# Designing a nanobody against a Brevundimonas DUF4259 protein

The target is a DUF4259 domain-containing protein from Brevundimonas.

Target sequence: MMGTWGLAAFENDDAVDLGYEIEEGGWTVATRAMAKVILKFGYLEAPDSQRGVAAATLVAAKRRPDVVDLSPEVAILRDLLPPPPPFSAQLARLTLNRVMRRSELQELWAESPELDEWRAETSKGLQAL

Starting nanobody, numbered sequentially rather than by an antibody scheme: QVQLQESGGGLVQAGGSLRLSCTTSGFDLSGYALSWFRQAPGEEREFVGAILDFVDVPDYADSVKGRFTISRDNAKNTFYLQMNSLKTEDTAVYYCAAIDAWTYTYLQDFQYWGQGTQVTVSS

This is the structural model for those sequences.
Amino acid sequence: MMGTWGLAAFENDDAVDLGYEIEEGGWTVATRAMAKVILKFGYLEAPDSQRGVAAATLVAAKRRPDVVDLSPEVAILRDLLPPPPPFSAQLARLTLNRVMRRSELQELWAESPELDEWRAETSKGLQAL
Amino acid sequence: QVQLQESGGGLVQAGGSLRLSCTTSGFDLSGYALSWFRQAPGEEREFVGAILDFVDVPDYADSVKGRFTISRDNAKNTFYLQMNSLKTEDTAVYYCAAIDAWTYTYLQDFQYWGQGTQVTVSS
Repeated sequence: MMGTWGLAAFENDDAVDLGYEIEEGGWTVATRAMAKVILKFGYLEAPDSQRGVAAATLVAAKRRPDVVDLSPEVAILRDLLPPPPPFSAQLARLTLNRVMRRSELQELWAESPELDEWRAETSKGLQAL
Repeated sequence: QVQLQESGGGLVQAGGSLRLSCTTSGFDLSGYALSWFRQAPGEEREFVGAILDFVDVPDYADSVKGRFTISRDNAKNTFYLQMNSLKTEDTAVYYCAAIDAWTYTYLQDFQYWGQGTQVTVSS
């Protein structure tokens, strides 16, 4: 999978780019990324899926840093952000479930032997929400 | 009994504006995606845009981005489609629709539909 080097939410180019955008624009950027995933009519493509998973995982890590591990750079971003908007946990749960249920990202992982590991890694976010 | 009712359609000149309303009754909108679709004669229904009831961040089809705006007023159980810079290709019957956000993916997933309101854009 091009631009992806691991199973974790921020181990891909789309997520890293979103992290920089969130650094500049805060939770509004994360909220838009998640809403775009949930509201996508039809086929949900991998770049938007990766951004949605990253945003949702960041919400989860803000709530339960003991459950959701992040790279040092993303952990610094998490710690600098204010508390997310009150709707964020619900939005994050919907986002992670939509991506894991039906998305190009899920289809790409299903073509590899790592689908179950990816679902397990991504589900750490659901545990924290 | 769940009902959706569109209003505000009509005849408008190209370049003009209209605002459509969709009033909902018979259910709690909590956790729903609220959407606008349109259908021109001989065409399939086309997604226009959607909004979640609990987040004020709508999404739009590329063909309407920058011209159309979705908003909601939960106190009035109403959501809106503000259509600006209208083009003749925007001529269609416009439908509002609602679906539990958990299941939102494709057209067949939508549970509740309005009866439609005609928008006609003349050149």

Every binding verdict here is computed from the interface of a predicted structure; nothing is measured.

## CDR3 and neighbouring CDR2

Problem: Would a candidate with the nanobody mutations Tyr104→Thr and Tyr106→Leu outcompete its parent, the starting design?

Solution: No, it is predicted to lose. Tyr104 lies against target Ile38 through Phe41 and hydrogen-bonds to target Leu39 and Arg98, whereas threonine only grazes target Arg101. Leu106 keeps target Arg102 but gives up Gly42. Losing the ring at 104 seems the likelier cost.

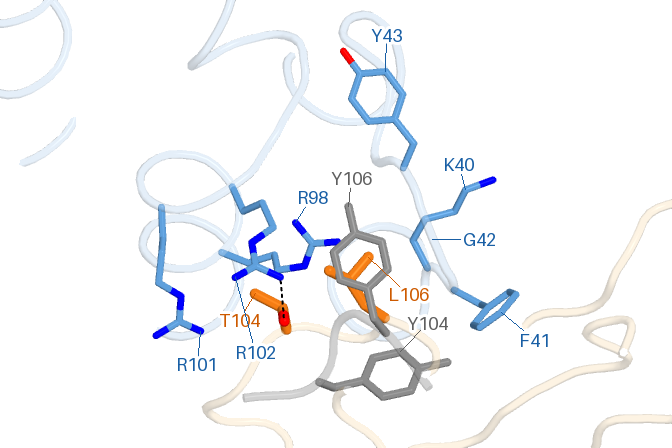
Tyr104→Thr and Tyr106→Leu near target Phe41, Arg98 and Arg102, with old side chains gray, new ones orange and target residues blue. Throughout, dashed lines are the polar contacts of just the one model drawn; a bond that most other predictions lack is treated as absent in the text.

Problem: What is your verdict on Val55→Thr with Gln108→Asn: a help, a hindrance or neither?

Solution: A large predicted hindrance. Threonine is valine's size but polar, and it keeps target Phe87 while losing Leu91. Asn108 gains target Phe41, but binder Tyr104 lets go of target Leu39 and Lys40. The cost may therefore extend beyond the mutated sites.

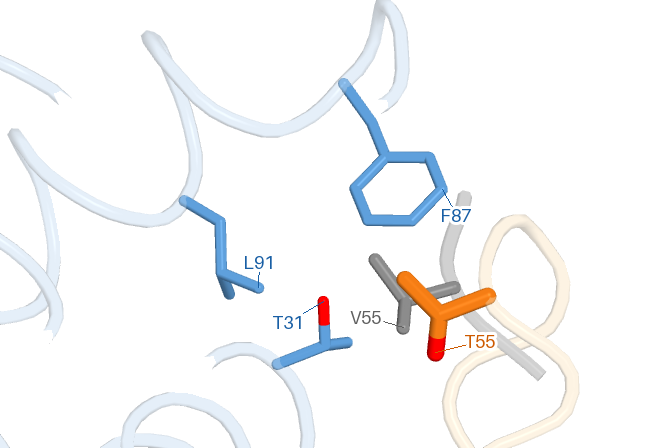
Val55→Thr beside target Thr31, Phe87 and Leu91.

Problem: For binding, is Leu107→Pro with Gln108→Asn an upgrade or a downgrade?

Solution: A steep downgrade, as modelled. Pro107 loses leucine's contact with target Phe41, while Asn108 hydrogen-bonds to the backbone of target Gly42. The nanobody shifts, and its Phe54 leaves target Leu91 and Leu94. One hydrogen bond apparently cannot repay that much hydrophobic contact.

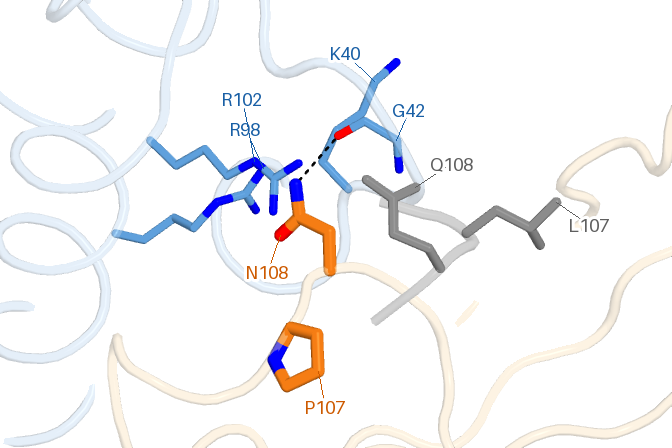
Leu107→Pro and Gln108→Asn near target Lys40, Gly42 and Arg98, with the parent laid onto the new pose.

Problem: With Thr105→Pro and Tyr106→Asp, would the nanobody lose grip?

Solution: No, its predicted grip tightens, and this candidate becomes the parent. Pro105 trades hydrogen bonds with target Gly42 and Arg101 for contact with Phe41. Where Tyr106 leaned on target Arg102, Asp106 forms a salt bridge with it. Pairing opposite charges and stiffening the loop could both help, but their effects are not separated.

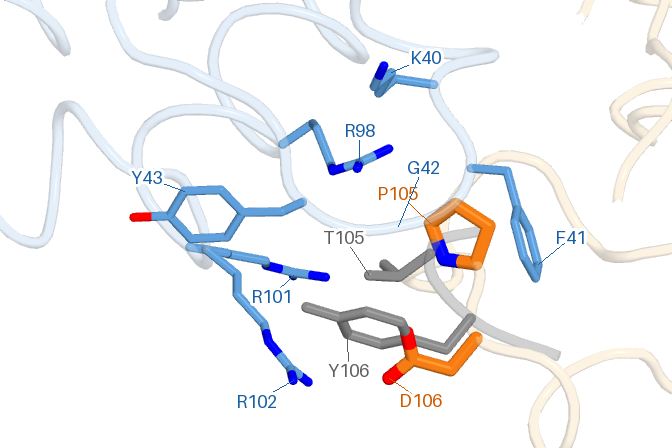
Thr105→Pro and Tyr106→Asp beside target Phe41, Gly42, Arg101 and Arg102.

Problem: Relative to this parent, does Tyr104→Asn with Leu107→Pro bind more tightly or more loosely?

Solution: Far more loosely, by prediction. In this parent, Tyr104 rests on target Arg98 and Arg102, while the shorter asparagine finds no lasting partner. Pro107 touches target Phe41 and Arg98, but binder Pro105 loses its own contact with that phenylalanine. Both the missing ring and a more constrained backbone may contribute.

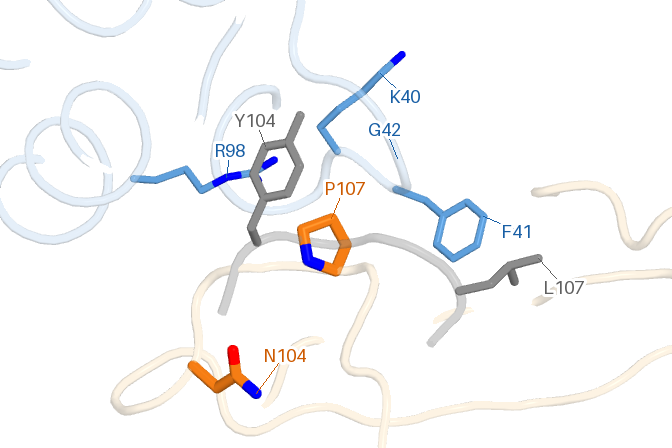
Tyr104→Asn and Leu107→Pro near target Phe41 and Arg98, with the parent laid onto the new pose.

Problem: Would Val57→Ile with Tyr104→Glu outcompete the parent?

Solution: No, it is expected to lose badly. Ile57 adds contact with target Thr31, and Glu104 forms salt bridges with target Arg98 and Arg102. However, binder Asp106 loses its own bridge. The two acids may compete for one arginine, and charge may be a poor substitute for a broad aromatic surface.

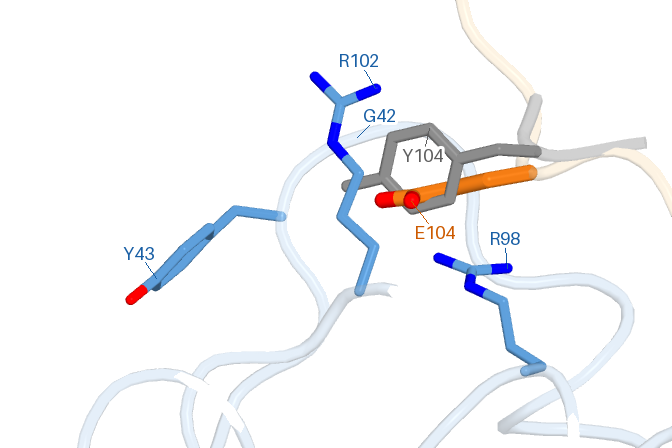
Tyr104→Glu beside target Tyr43, Arg98 and Arg102.

## CDR2, the target's helices and its Phe41 loop

Problem: Is Phe54→Asn with Val55→Ser a help, a hindrance or neither?

Solution: A severe hindrance in the prediction. Phe54 nestles among target Phe87, Gln90, Leu91 and Leu94, with Val55 alongside. Small polar side chains probably suit this mostly oily patch poorly, although the candidate has no reliable bound structure to inspect.

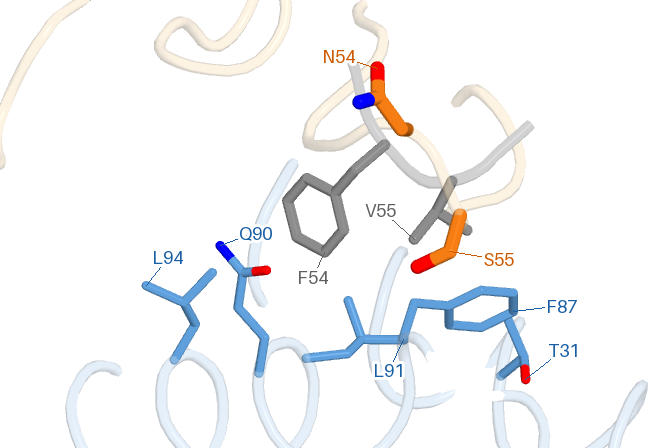
Phe54→Asn and Val55→Ser laid onto the parent's pose, near target Phe87, Leu91 and Leu94.

Problem: Is Leu52→Tyr with Val55→Ile an upgrade or a downgrade?

Solution: A large predicted downgrade. Leu52 fits against target Ile38 and Leu39, and Val55 against target Phe87 and Leu91. Both replacements add bulk, so crowding is plausible, but the candidate's placement is too uncertain to confirm it.

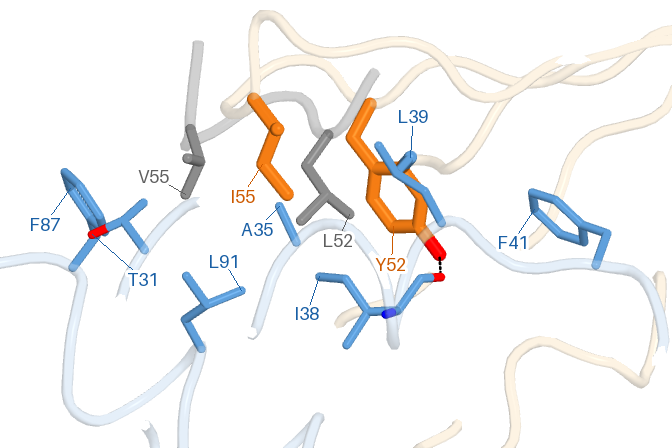
Leu52→Tyr and Val55→Ile near target Ile38, Leu39, Phe87 and Leu91.

Problem: Would Leu52→Val with Leu107→Gly cost the nanobody grip?

Solution: Yes, its modelled grip loosens greatly, and no convincing binding arrangement emerges. Valine shortens the side chain facing target Ile38 and Leu39, while glycine removes the one facing target Phe41. Thinning both hydrophobic contacts may leave too little to hold.

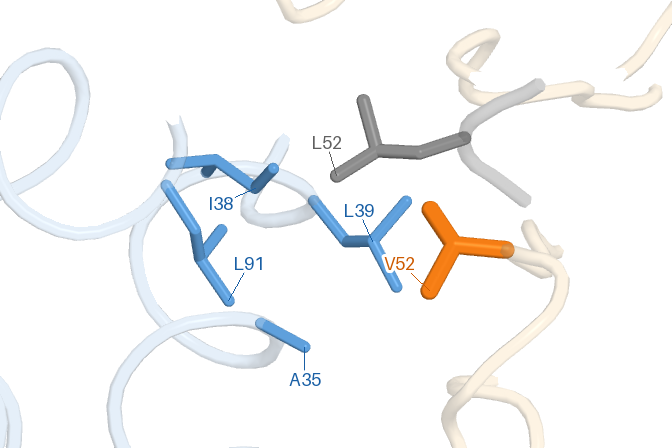
Leu52→Val beside target Ala35, Ile38 and Leu39.

Problem: Is a candidate with Phe54→Val and Pro58→Tyr a tighter or a looser binder?

Solution: Much looser, as computed. Val54 retains target Phe87 but no longer reaches Gln90, Leu91 or Leu94. Tyr58, like the proline, only brushes target Leu39, and the nanobody changes position. The likely problem is that nothing fills the ring's place.

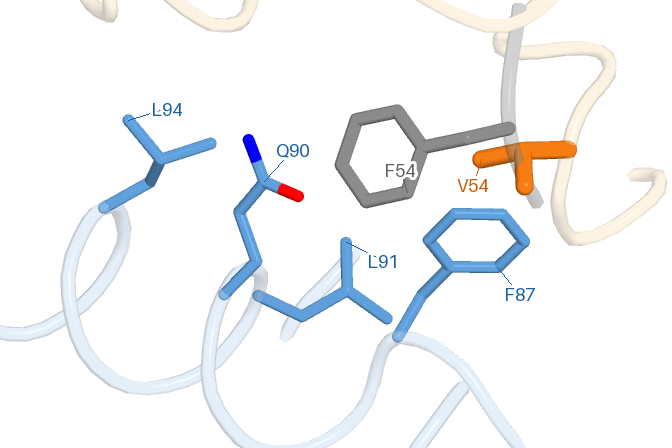
Phe54→Val beside target Phe87, Gln90, Leu91 and Leu94.

Problem: Would Leu107→Tyr with Phe110→Trp beat the parent to the target?

Solution: No, it is predicted to fall far behind. Both larger side chains still meet target Phe41, and Tyr107 adds target Ile38. Yet the nanobody moves, and its CDR2 loses contacts with target Ala35, Gln90 and Leu91. Extra bulk on one side may lever the other out of place.

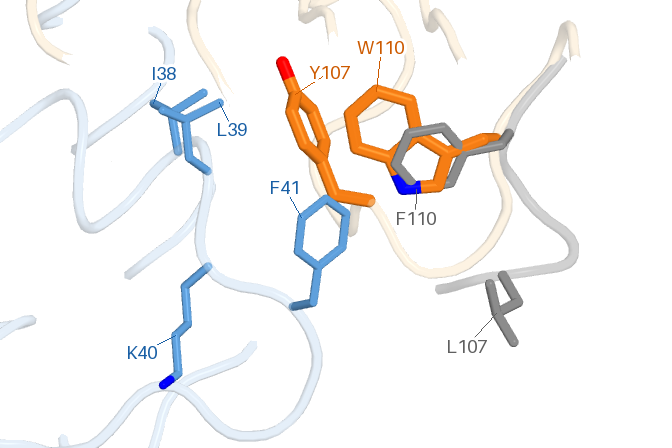
Leu107→Tyr and Phe110→Trp near target Ile38 and Phe41, with the parent laid onto the new pose.

Problem: What is your verdict on Val57→Ile with Tyr104→Asn?

Solution: A predicted hindrance. Ile57 keeps target Arg32 and Ala35 and adds Thr31, but Asn104 gives up tyrosine's contacts with target Arg98 and Arg102. As in the earlier asparagine candidate, binder Pro105 leaves target Phe41, suggesting that the tyrosine also supports its own loop.

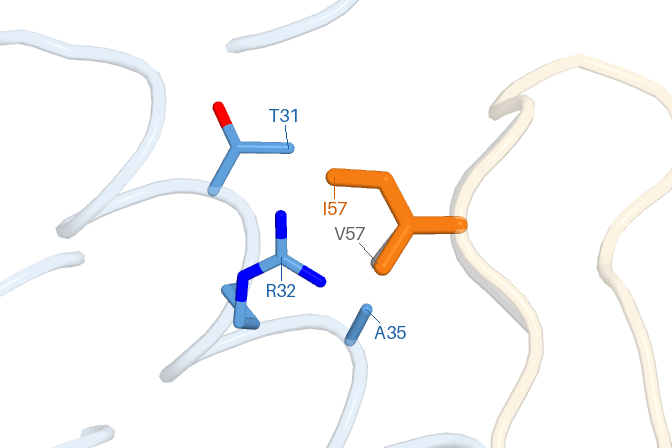
Val57→Ile beside target Thr31, Arg32 and Ala35.

## CDR1 and the loops around it

Problem: Is Gly31→Phe with Phe54→Val an upgrade or a downgrade?

Solution: A predicted upgrade, which becomes the parent. Gly31 has no stable contact, but Phe31 covers target Phe87, Gln90, Leu91 and Leu94, the very residues Phe54 covered. Val54 stays on target Phe87. Since Phe54→Val fares badly alongside Pro58→Tyr, the patch appears to need a large hydrophobic group, which either CDR1 or CDR2 can supply.

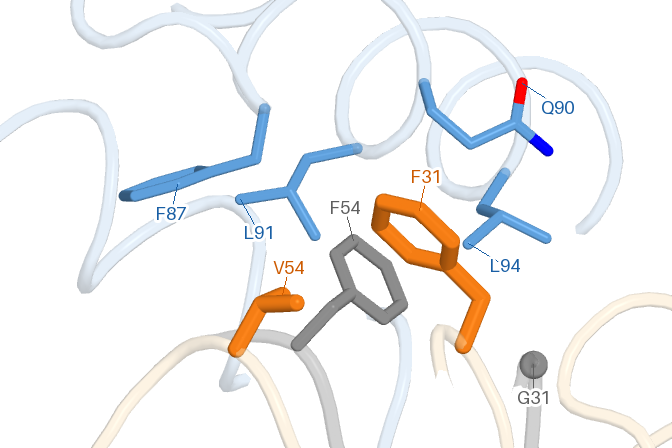
Gly31→Phe and Phe54→Val beside target Phe87, Gln90, Leu91 and Leu94.

Problem: Would this parent lose grip with Leu52→Ser and Val54→Trp?

Solution: Yes, a great deal in the prediction, which cannot place the candidate reliably. Serine removes the hydrophobic side chain facing target Ile38 and Leu39. Tryptophan, replacing a valine beside target Phe87, might crowd binder Phe31. Without dependable contacts, both explanations remain tentative.

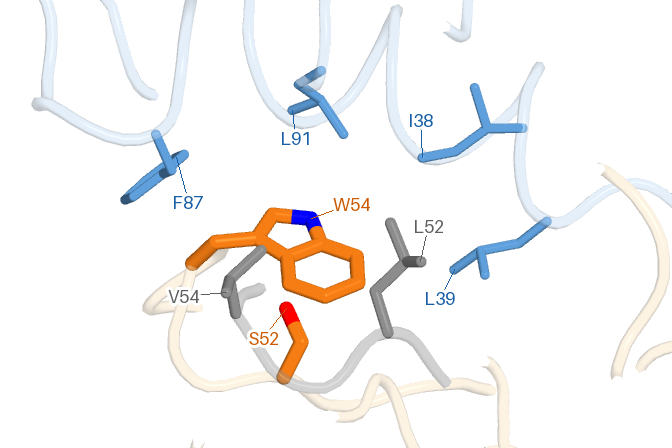
Leu52→Ser and Val54→Trp near target Ile38, Leu39, Phe87 and Leu91.

Problem: Does Trp102→Leu with Tyr104→Ser make a tighter or a looser binder?

Solution: Looser, as modelled. Trp102 lies along target Arg93, Leu94 and Asn97, whereas leucine meets Gln90 and Leu94 and lacks the earlier backbone hydrogen bonds. Tyr104, here against target Ile38, Leu39 and Phe41, becomes a serine with no steady partner. The smaller side chains probably bury less surface.

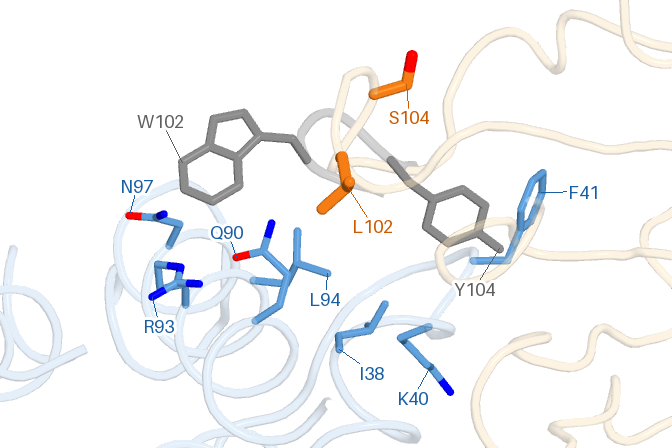
Trp102→Leu and Tyr104→Ser near target Ile38, Phe41, Leu94 and Asn97.

Problem: Would Ala33→Ile with Phe110→Tyr outcompete the parent?

Solution: Yes, it is expected to, and it becomes the parent. Ala33 scarcely reaches target Leu39, while isoleucine settles against both Ile38 and Leu39. Tyr110 restores a contact with target Phe41 that Phe110 had lost, and binder Asp59 gains a salt bridge with target Lys36. Fuller hydrophobic packing is a plausible reason, though neither mutation is tested alone.

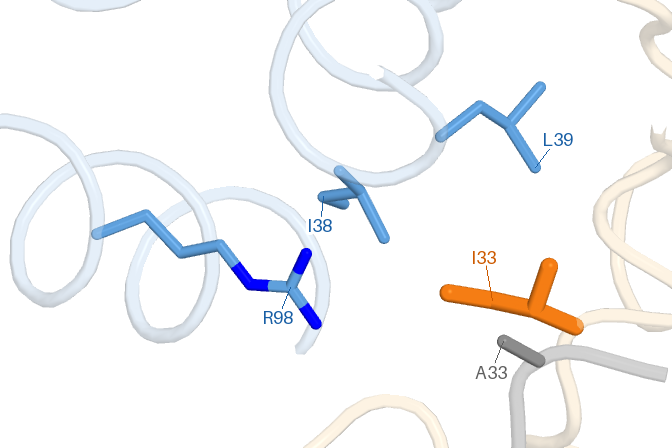
Ala33→Ile beside target Ile38, Leu39 and Arg98.

Problem: Is Val57→Ile with Gln108→Asn a help, a hindrance or neither?

Solution: Neither, really: predicted binding is about the same, and the parent stays. Ile57 adds target Thr31, position 108 remains without a steady contact, and binder Val55 loses target Leu91. This hints that earlier losses involving these mutations owe more to their companions, although the parents differ.

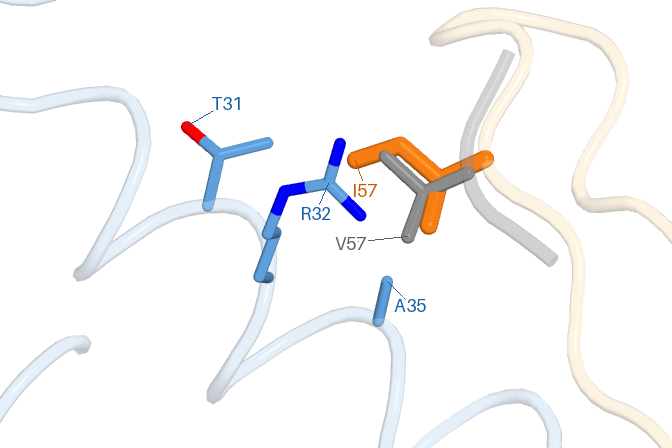
Val57→Ile near target Thr31, Arg32 and Ala35.

Problem: Is Ala101→Leu with Leu107→Pro an upgrade or a downgrade?

Solution: A computed downgrade. Leu101 still touches target Leu94, but its backbone hydrogen bond moves from target Arg98 to Gln90. Pro107 meets target Ile38, whereas leucine skimmed Phe41. The nanobody shifts and its Asp59 loses the bridge to target Lys36, so the reshaped loop may disturb distant contacts.

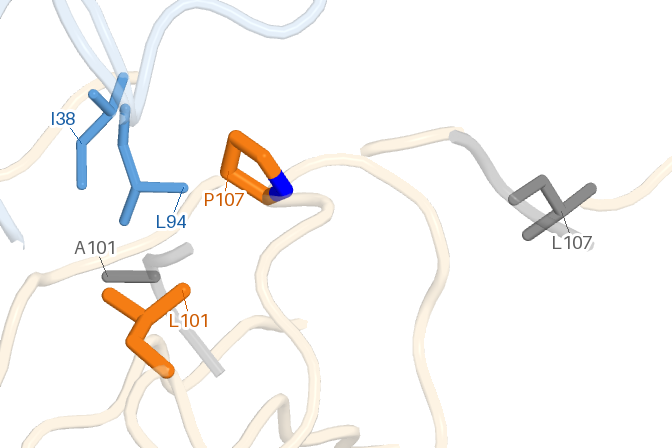
Ala101→Leu and Leu107→Pro near target Ile38 and Leu94, with the parent laid onto the new pose.

## The whole interface

The best design carries Gly31→Phe, Ala33→Ile, Phe54→Val, Thr105→Pro, Tyr106→Asp and Phe110→Tyr. It is predicted to bind far better than the starting nanobody, and its interface is modelled with confidence.

Final sequence: QVQLQESGGGLVQAGGSLRLSCTTSGFDLSFYILSWFRQAPGEEREFVGAILDVVDVPDYADSVKGRFTISRDNAKNTFYLQMNSLKTEDTAVYYCAAIDAWTYPDLQDYQYWGQGTQVTVSS

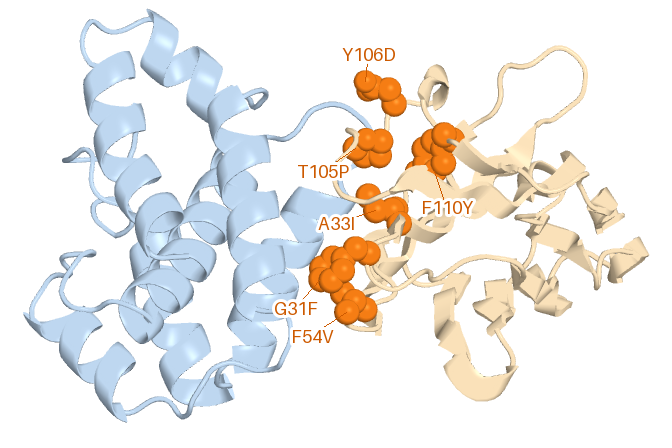
The whole final complex, with the target pale blue, the nanobody pale orange and side chains that differ from the start as orange spheres.

The predictions favor covering three hydrophobic areas. The helical patch around target Phe87, Leu91 and Leu94 takes an aromatic ring, here binder Phe31, supported by Val54, Val55 and Trp102. Target Ile38 and Leu39 suit medium aliphatic side chains such as binder Ile33 and Leu52. Target Phe41 sits among the rings of binder Phe37, Phe47 and Tyr110.

Beside these areas, they favor acids at binder positions 106 and 59, opposite target Arg102 and Lys36. They also favor keeping binder Tyr104, which ends up along target Arg98, Arg101 and Arg102; every candidate that replaces it fares worse.

Because the mutations come in pairs, warnings about single positions are inferences. With that caution, the predictions favor avoiding replacements for binder Leu52 or Leu107, polar side chains at 54 and 55, and added bulk at 107 and 110 together. They support removing the ring from the target's helical patch only when another takes its place.